The target is a VapC family toxin of a type II toxin-antitoxin system, from an unclassified Veillonella.

Target sequence: MNILLDTHILLWLLFDDSKLSNNCKNILSSQDTYIFFSVISLWEIEIKHNKYPDRFPYDAEIVYKLAKQSGLRLLSLSPENIFMIRTLTRTESAKAHHDPFDKIMISQAKAERMQFITHDELLLGYNEPCVSWV

Starting nanobody, numbered sequentially along the chain: EVQLVESGGGLVQPGGSLRLSCVGSGRILVILSTGWYRQAPGQEPEFLARINVRGTLTYADSVKGRFTISRDLAKSTVYLQMDYLKPEDTAVYYCNAYIGLTNTNAWGQGTQVTVSS

Predicted complex (target, then binder):
């Protein structure tokens, strides 16, 4: 199974593992699992590090190096990943979602046939079986 | 499975220096902390130094000021720089890593350090 991490799950995995549920840890440690992180997460991290260095003390380069060392795989952004954005829908009752980083990463997971894992309940508003709350 | 390999041990004169390396490997290698321990024959294992993933350092009083732990993220390596070595530093040196996803400790096989004139 190919898993794409949202940005917060990536940072928790690398720096604050206590925030990961036991279910999440079991999924990520499975022999059948390949773990990916998006180039979009690196962009988000660089922006947040520059704007809020106290809350995000690690820049994208540090996160990239540690993620690769940890056996995570980088997912680059392709045109097909972007084209998939237009296919995303939300349920009629779902709250509005405005985060472009999450939206493009869900599109990447859909296009690449990966499971996108998140702890953000707003993302469950997408009509996408590839989105899993953990 | 995570595996750790120590290197850099050997014979050195008193007052000399050595740099130990601990290299980790595994399919998924989420290491939350790496520490160094030593054990001389007939003695209990002794904690020396630890570095966590955030870069926080901890030293035992017996080696503070003489030993320095550091990390090279690009090489997946943790180092122990040992300066001003004394005969009482003679021991087998082990690295230990705490693995986040499994909440287990991995140990290396050890590297011998001998300080003798």
């Amino acid at each position: 199974m190919n898993i794409l991490l949202d940005t917060h799950i990536l940072l928790w995995l690398l720096f604050d593992d206590s925030k990961l549920s036991n279910n999440c840890k079991n999924i990520l440690s499975s022999q059948d699992t390949y773990i990916f992180f998006s180039v979009i997460s690196l962009w988000e991290i660089e922006i947040k590090h520059n704007k809020y260095p106290d809350r995000f003390p690690y820049d994208a380069e540090i996160v990239y190096k540690l993620a690769k060392q940890s056996g995570l795989r980088l997912l680059s952004l392709s045109p097909e990943n972007i084209f998939m954005i237009r296919t995303l829908t939300r349920t009629e009752s779902a709250k509005a979602h405005h985060d472009p980083f999450d939206k493009i990463m869900i599109s990447q997971a859909k296009a690449e046939r990966m499971q996108f894992i998140t702890h953000d309940e707003l993302l469950l508003g997408y009509n996408e079986p590839c989105v899993s709350w953990v | 499975e995570v595996q750790l390999v120590e290197s850099g041990g050997g014979l050195v004169q008193p007052g000399g220096s050595l740099r130990l390396s601990c290299v980790g490997s595994g399919r998924i290698l989420v290491i939350l902390s790496t520490g160094w321990y030593r054990q001389a024959p007939g003695q209990e294992p002794e904690f020396l130094a630890r570095i966590n993933v955030r870069g926080t350092l901890t030293y035992a009083d017996s080696v503070k000021g003489r030993f320095t732990i550091s990390r090279d993220l690009a090489k997946s390596t943790v180092y122990l720089q040992m300066d001003y070595l004394k005969p009482e530093d003679t021991a087998v040196y082990y690295c230990n890593a705490y693995i986040g996803l499994t909440n287990t400790n991995a140990w290396g096989q050890g590297t011998q350090v001998t300080v003798s004139s």

All structures and binding outcomes here are computed, and none has been tested experimentally.

Problem. In the first trial, is Ile28→Phe/Leu29→Ser predicted to enhance the starting nanobody's binding?

Solution. No, predicted binding falls sharply. In CDR1, Ile28 rests against the target's Gly71, and Leu29 forms a backbone-to-backbone hydrogen bond with the target's Ser70. The variant has no reliable docked arrangement, and neither replacement can be blamed individually. The starting design remains the current lead.

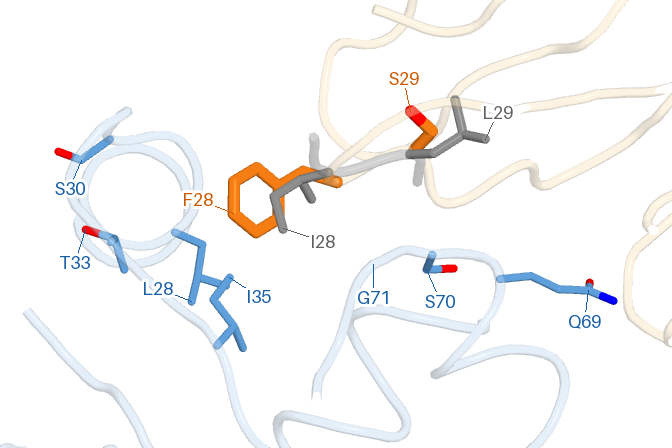
Ile28→Phe/Leu29→Ser near the target's Ser70 and Gly71, with old side chains gray, new ones orange and target residues blue. Here and below, any dashes link polar atoms that lie close in one sampled model; the discussion ignores those that don't recur across predictions.

Problem. With Gly100→Asp, is the binder expected to become less sticky toward the target?

Solution. Yes, much less sticky in the prediction. Gly100, in CDR3, only grazes the target's Asp17 and Lys25, yet replacing it leaves no dependable binding geometry. A side chain may be hard to accommodate here, particularly a negative one near Asp17.

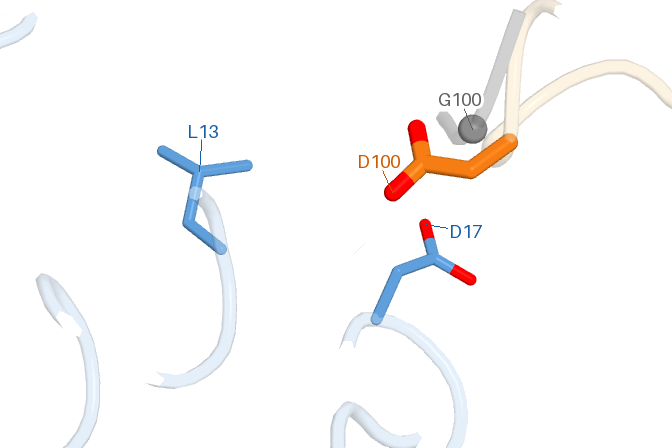
Gly100→Asp laid onto the earlier design's pose, with the target's Leu13 and Asp17.

Problem. What is the predicted verdict on Asn103→Asp?

Solution. Neutral, with computed binding about unchanged. Asn103, also in CDR3, brushes the target's Asp17 and Lys25, while the aspartate makes no consistent contact. This position seems peripheral enough to tolerate the charge. The replacement is not kept.

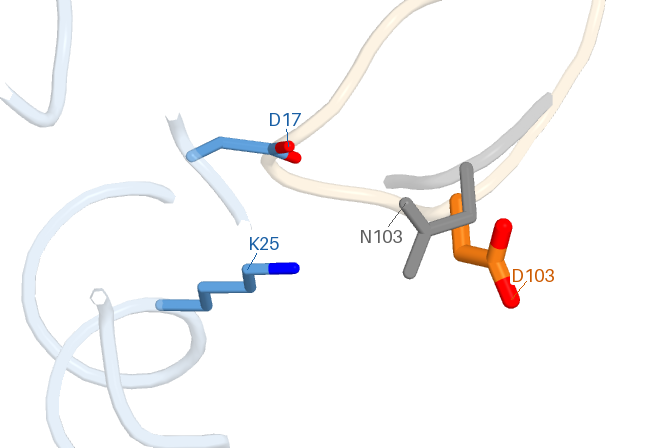
Asn103→Asp with the target's Asp17 and Lys25.

Problem. Claim: the Leu32→Arg variant and the current lead are predicted to bind about equally. True or false?

Solution. False; the variant is predicted to bind better. Leu32, in CDR1, lies against the target's Asp17 but cannot complement its charge. Arginine forms a salt bridge with it, which plausibly outweighs the nearby positive charge of the target's Lys25. This variant becomes the current lead.

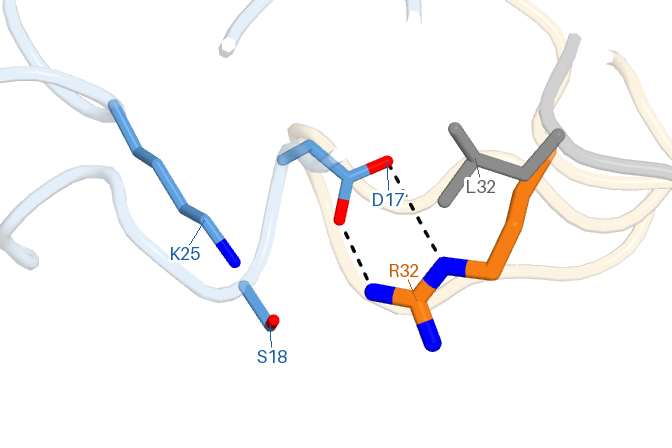
Leu32→Arg with the target's Asp17, Ser18 and Lys25.

Problem. Suppose the next trial introduces Val30→Thr/Arg32→Lys. What would happen to predicted binding?

Solution. It would probably weaken greatly. In the current lead, Val30 of CDR1 touches the target's Leu13 and Arg32 pairs with its Asp17, but the variant cannot be placed with confidence. Threonine brings a hydroxyl to a hydrophobic contact, and lysine offers fewer hydrogen-bonding options than arginine. Either could contribute.

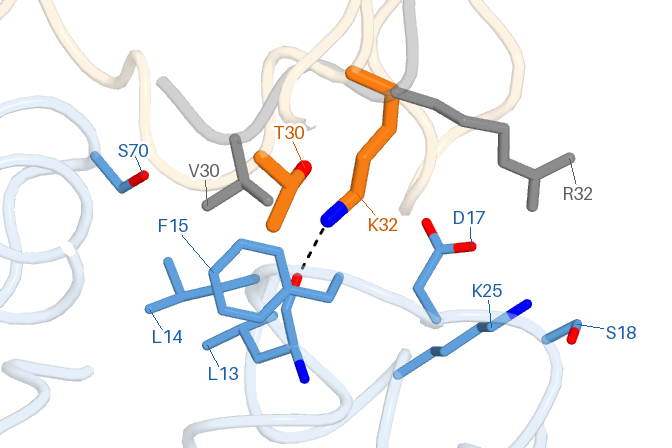
Val30→Thr/Arg32→Lys with the target's Leu13, Asp17 and Lys25.

Problem. Does Val53→Phe enhance modelled binding?

Solution. No, it greatly reduces modelled binding. Val53, in CDR2, sits against the target's Phe15, and with phenylalanine no convincing complex emerges. An aromatic neighbour might seem to suit Phe15, but the ring is probably too large for this spot.

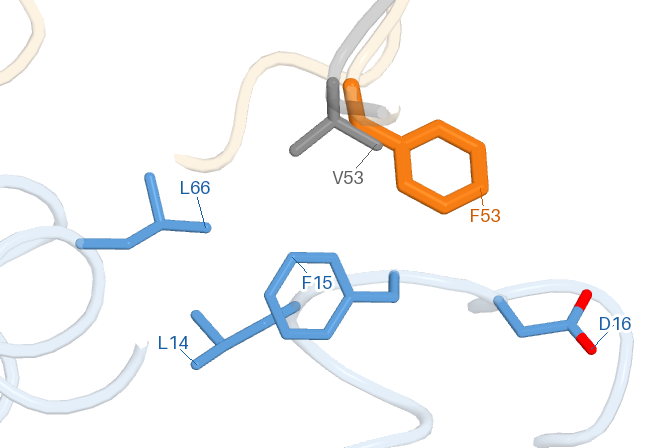
Val53→Phe laid onto the earlier design's pose, with the target's Leu14, Phe15 and Leu66.

Problem. Is the binder predicted to become less sticky with Val53→Ile?

Solution. Yes, it is expected to be less sticky. Isoleucine trades valine's contact with the target's Phe15 for its Leu14 and Leu66. The binder's Arg54 now leans on Phe15, and its framework Leu73 meets the target's Lys65, without rescuing the result. Even one extra carbon appears to disturb the fit.

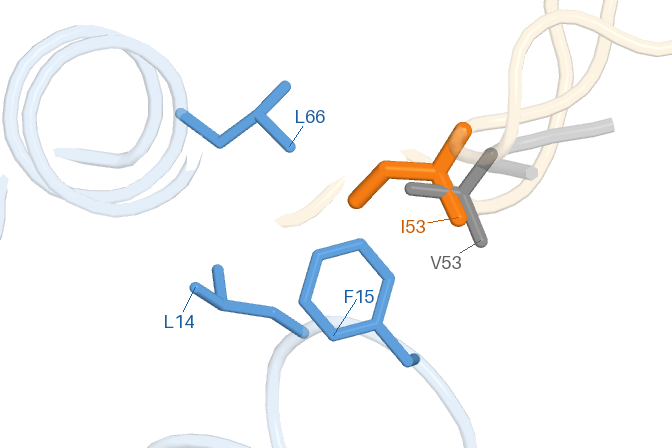
Val53→Ile with the target's Leu14, Phe15 and Leu66.

Problem. What is the computed verdict on Leu29→Gly/Arg32→Lys?

Solution. Unfavourable, with weaker predicted binding. Lys32 preserves the salt bridge to the target's Asp17, but Gly29 gives up leucine's hydrogen bonds and packing with the target's Ser70. The binder's Arg27 also loses its hold on the target's Ser30, Gln31 and Thr33, while Val30, Val53 and Arg54 gain some packing. Glycine may loosen CDR1, although this trial does not separate the two replacements.

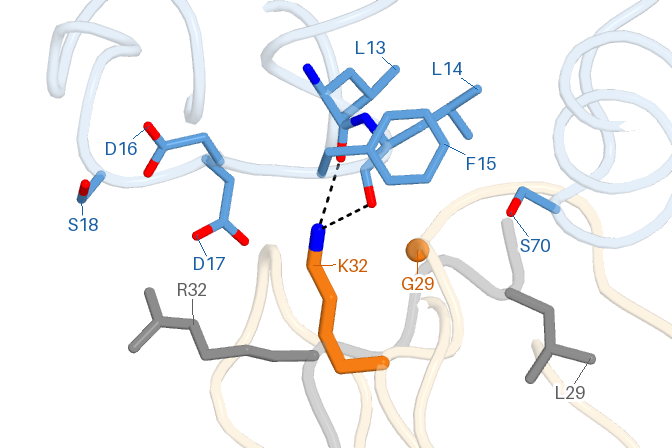
Leu29→Gly/Arg32→Lys with the target's Asp17 and Ser70.

Problem. Claim: the Leu29→Tyr variant matches the current lead in predicted binding. True or false?

Solution. False; its modelled binding is worse. Tyrosine keeps both the backbone hydrogen bonding and the packing that leucine has with the target's Ser70, so the contacts do not explain the decline. Preserving them is evidently not enough.

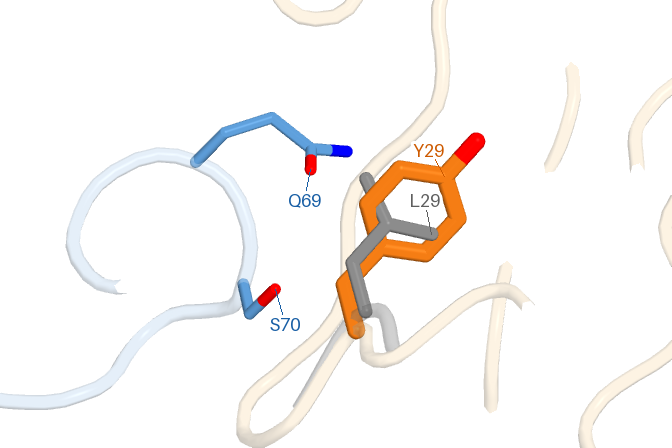
Leu29→Tyr with the target's Gln69 and Ser70.

Problem. Suppose Leu101→Val is introduced. How would computed binding respond?

Solution. It would probably weaken. Leu101, in CDR3, nestles among the target's Leu13, Lys25, Leu28 and Ser29, whereas valine reaches only Lys25. The shorter side chain likely leaves this partly hydrophobic hollow underfilled. Added packing by the binder's Val53, Arg54 and Leu73 does not compensate.

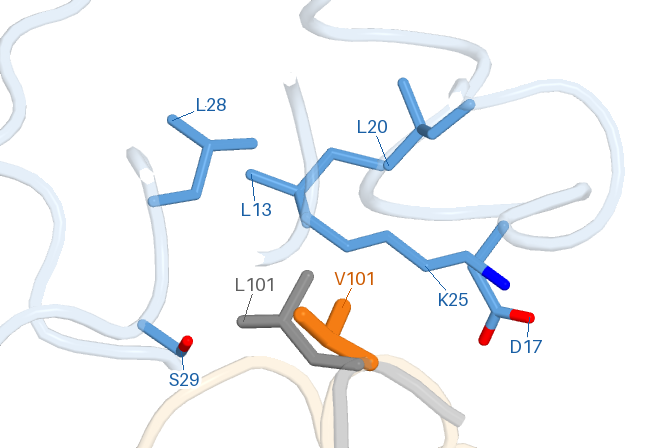
Leu101→Val with the target's Leu13, Lys25, Leu28 and Ser29.

Problem. Is Gly100→Ser expected to enhance binding?

Solution. No, it reduces predicted binding. In the current lead, the backbone of Gly100 hydrogen-bonds to the target's Lys25. Serine loses that bond and instead touches and hydrogen-bonds to the target's Asp17. Since aspartate also fares badly, this part of CDR3 may depend on glycine's small size or backbone freedom.

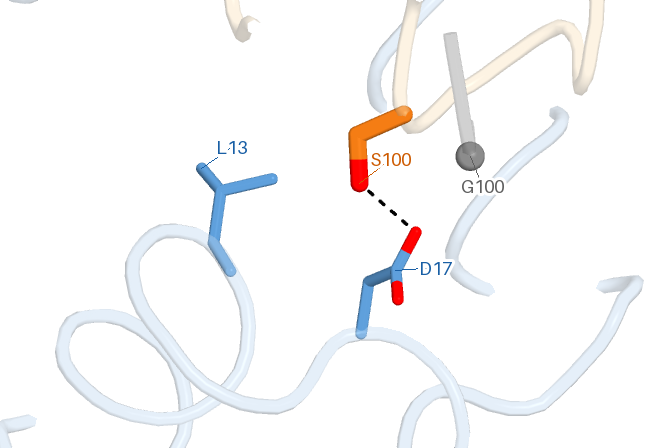
Gly100→Ser with the target's Leu13 and Asp17.

Problem. With Arg54→Ile, does the modelled binder become less sticky?

Solution. Yes, far less sticky by prediction. Arg54, in CDR2, hydrogen-bonds to the backbone of the target's Phe15, forms a salt bridge with its Asp16 and lies against its Tyr58. Isoleucine retains only the Tyr58 contact, and the binder's Arg27 also slips off the target's Gln31. Losing arginine's charge and hydrogen-bond donors is the likely cost.

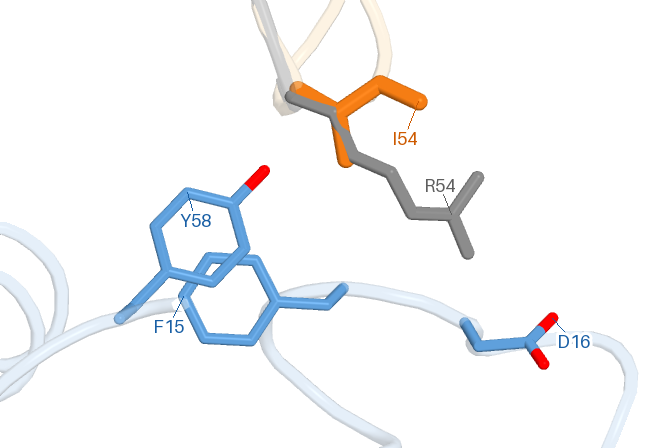
Arg54→Ile with the target's Phe15, Asp16 and Tyr58.

Problem. What is the predicted verdict on a trial of Leu29→Ser alone?

Solution. Unfavourable, as computed binding is weaker. Serine keeps the backbone-to-backbone bond with the target's Ser70 but loses leucine's packing and further hydrogen bonding there, even as the binder's Val30 comes against Ser70. With glycine and tyrosine also falling short, a medium-sized aliphatic side chain seems to fit best.

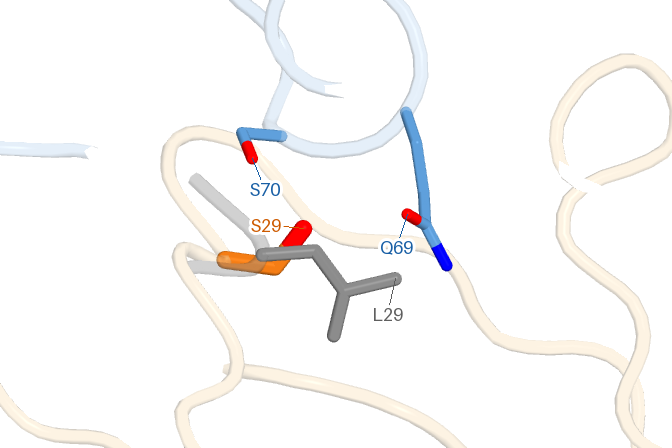
Leu29→Ser with the target's Gln69 and Ser70.

Problem. Claim: Val30→Ile leaves predicted binding about the same. True or false?

Solution. False; the variant is expected to bind better. Like valine, isoleucine touches the target's Leu13, and its extra carbon may fill that hydrophobic contact more fully. The binder's Leu101 loses the target's Leu28, while Val53, Arg54 and Leu73 gain contacts with the target's Leu66, Phe15 and Lys65, respectively. Those gains also occur in weaker variants, so they are unlikely to be the whole explanation. This becomes the current lead, carrying Ile30 and Arg32.

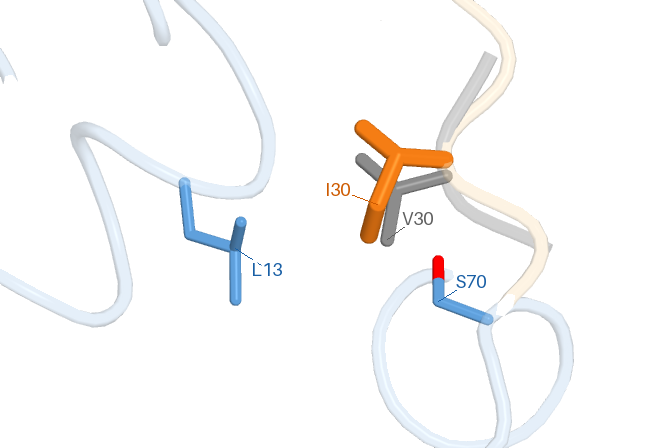
Val30→Ile with the target's Leu13 and Ser70.

Problem. Suppose Arg32→Val/Tyr98→Leu is introduced. What would happen to modelled binding?

Solution. It would likely improve. Val32 simply rests against the target's Asp17, giving up arginine's salt bridge there and its hydrogen bond to the backbone of the target's Phe15. Position 98, in CDR3, has no persistent target contact before or after. The binder's Ile28, Ala74 and Leu101 pick up the target's Gly71, Lys65 and Leu28, respectively, while Val53 and Arg54 shed some packing. The loops may settle differently, but neither replacement can take the credit alone. The salt bridge is dispensable in this combination, and both replacements join Ile30 in the current lead.

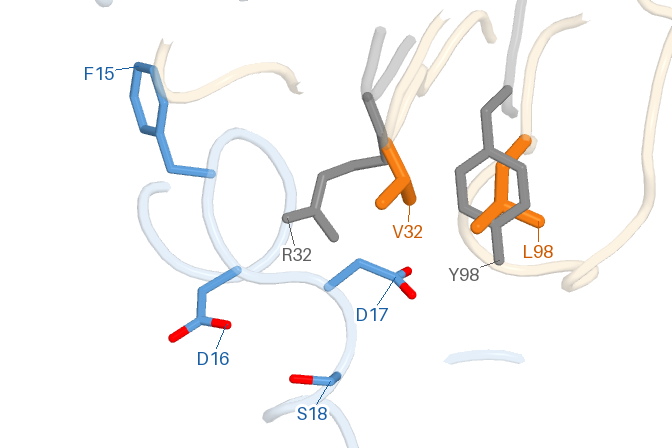
Arg32→Val/Tyr98→Leu with the target's Phe15, Asp16 and Asp17.

Problem. Does Val53→Leu enhance predicted binding?

Solution. No, it reduces predicted binding substantially. Leucine still touches the target's Phe15 and adds a hydrogen bond from its backbone to the target's Tyr58. However, the binder's Arg54 loses its bond to the Phe15 backbone. As with phenylalanine and isoleucine, a side chain larger than valine seems to upset the seating of CDR2.

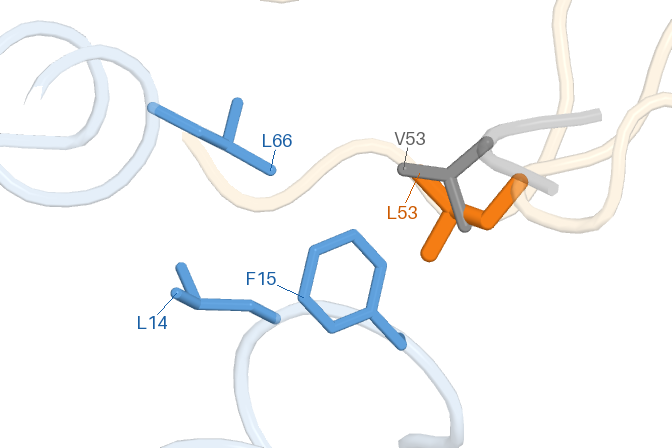
Val53→Leu with the target's Leu14, Phe15 and Leu66.

The best design overall differs from the start by Val30→Ile/Leu32→Val/Tyr98→Leu. It is predicted to bind far better than the starting nanobody, with a confidently modelled interface.

Final sequence: EVQLVESGGGLVQPGGSLRLSCVGSGRILIIVSTGWYRQAPGQEPEFLARINVRGTLTYADSVKGRFTISRDLAKSTVYLQMDYLKPEDTAVYYCNALIGLTNTNAWGQGTQVTVSS

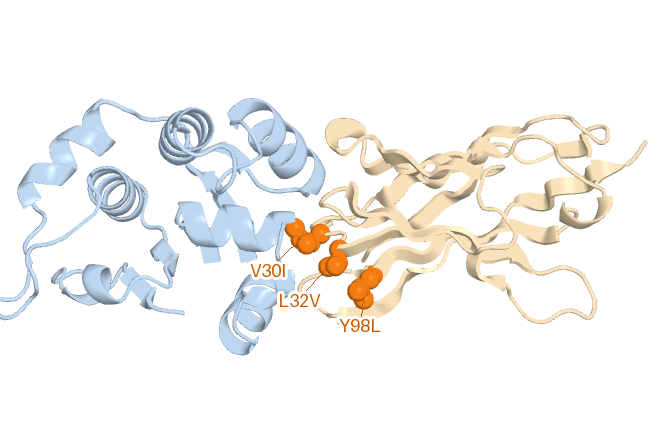
The final complex, with the target pale blue, the binder pale orange and side chains that differ from the start as orange spheres.

For this target, the predictions favor closely fitted aliphatic side chains supported by well-placed polar contacts. In CDR1, they favor Leu29 against the target's Ser70 and Ile30 against its Leu13. The binder's Arg27 bonds to the backbone of the target's Ser30 and Thr33, and Ile28 covers the target's Gly71, though neither binder position is varied alone. Facing the target's Asp17, position 32 does better with arginine than with leucine, but the best design pairs valine there with Leu98.

In CDR2, the predictions favor compact Val53 against the target's Phe15, followed by Arg54 to engage the Phe15 backbone and Asp16. In CDR3, they favor Gly100 and a leucine at 101, long enough to reach the target's Leu13, Lys25, Leu28 and Ser29. Framework residues Ala74 and Ser76 add untested contacts with the target's Lys65 and Gln69. The changes to avoid, by these predictions, are enlarging Val53, stripping the polar group from Arg54, giving Gly100 a side chain, shortening Leu101, and making Leu29 tiny or aromatic.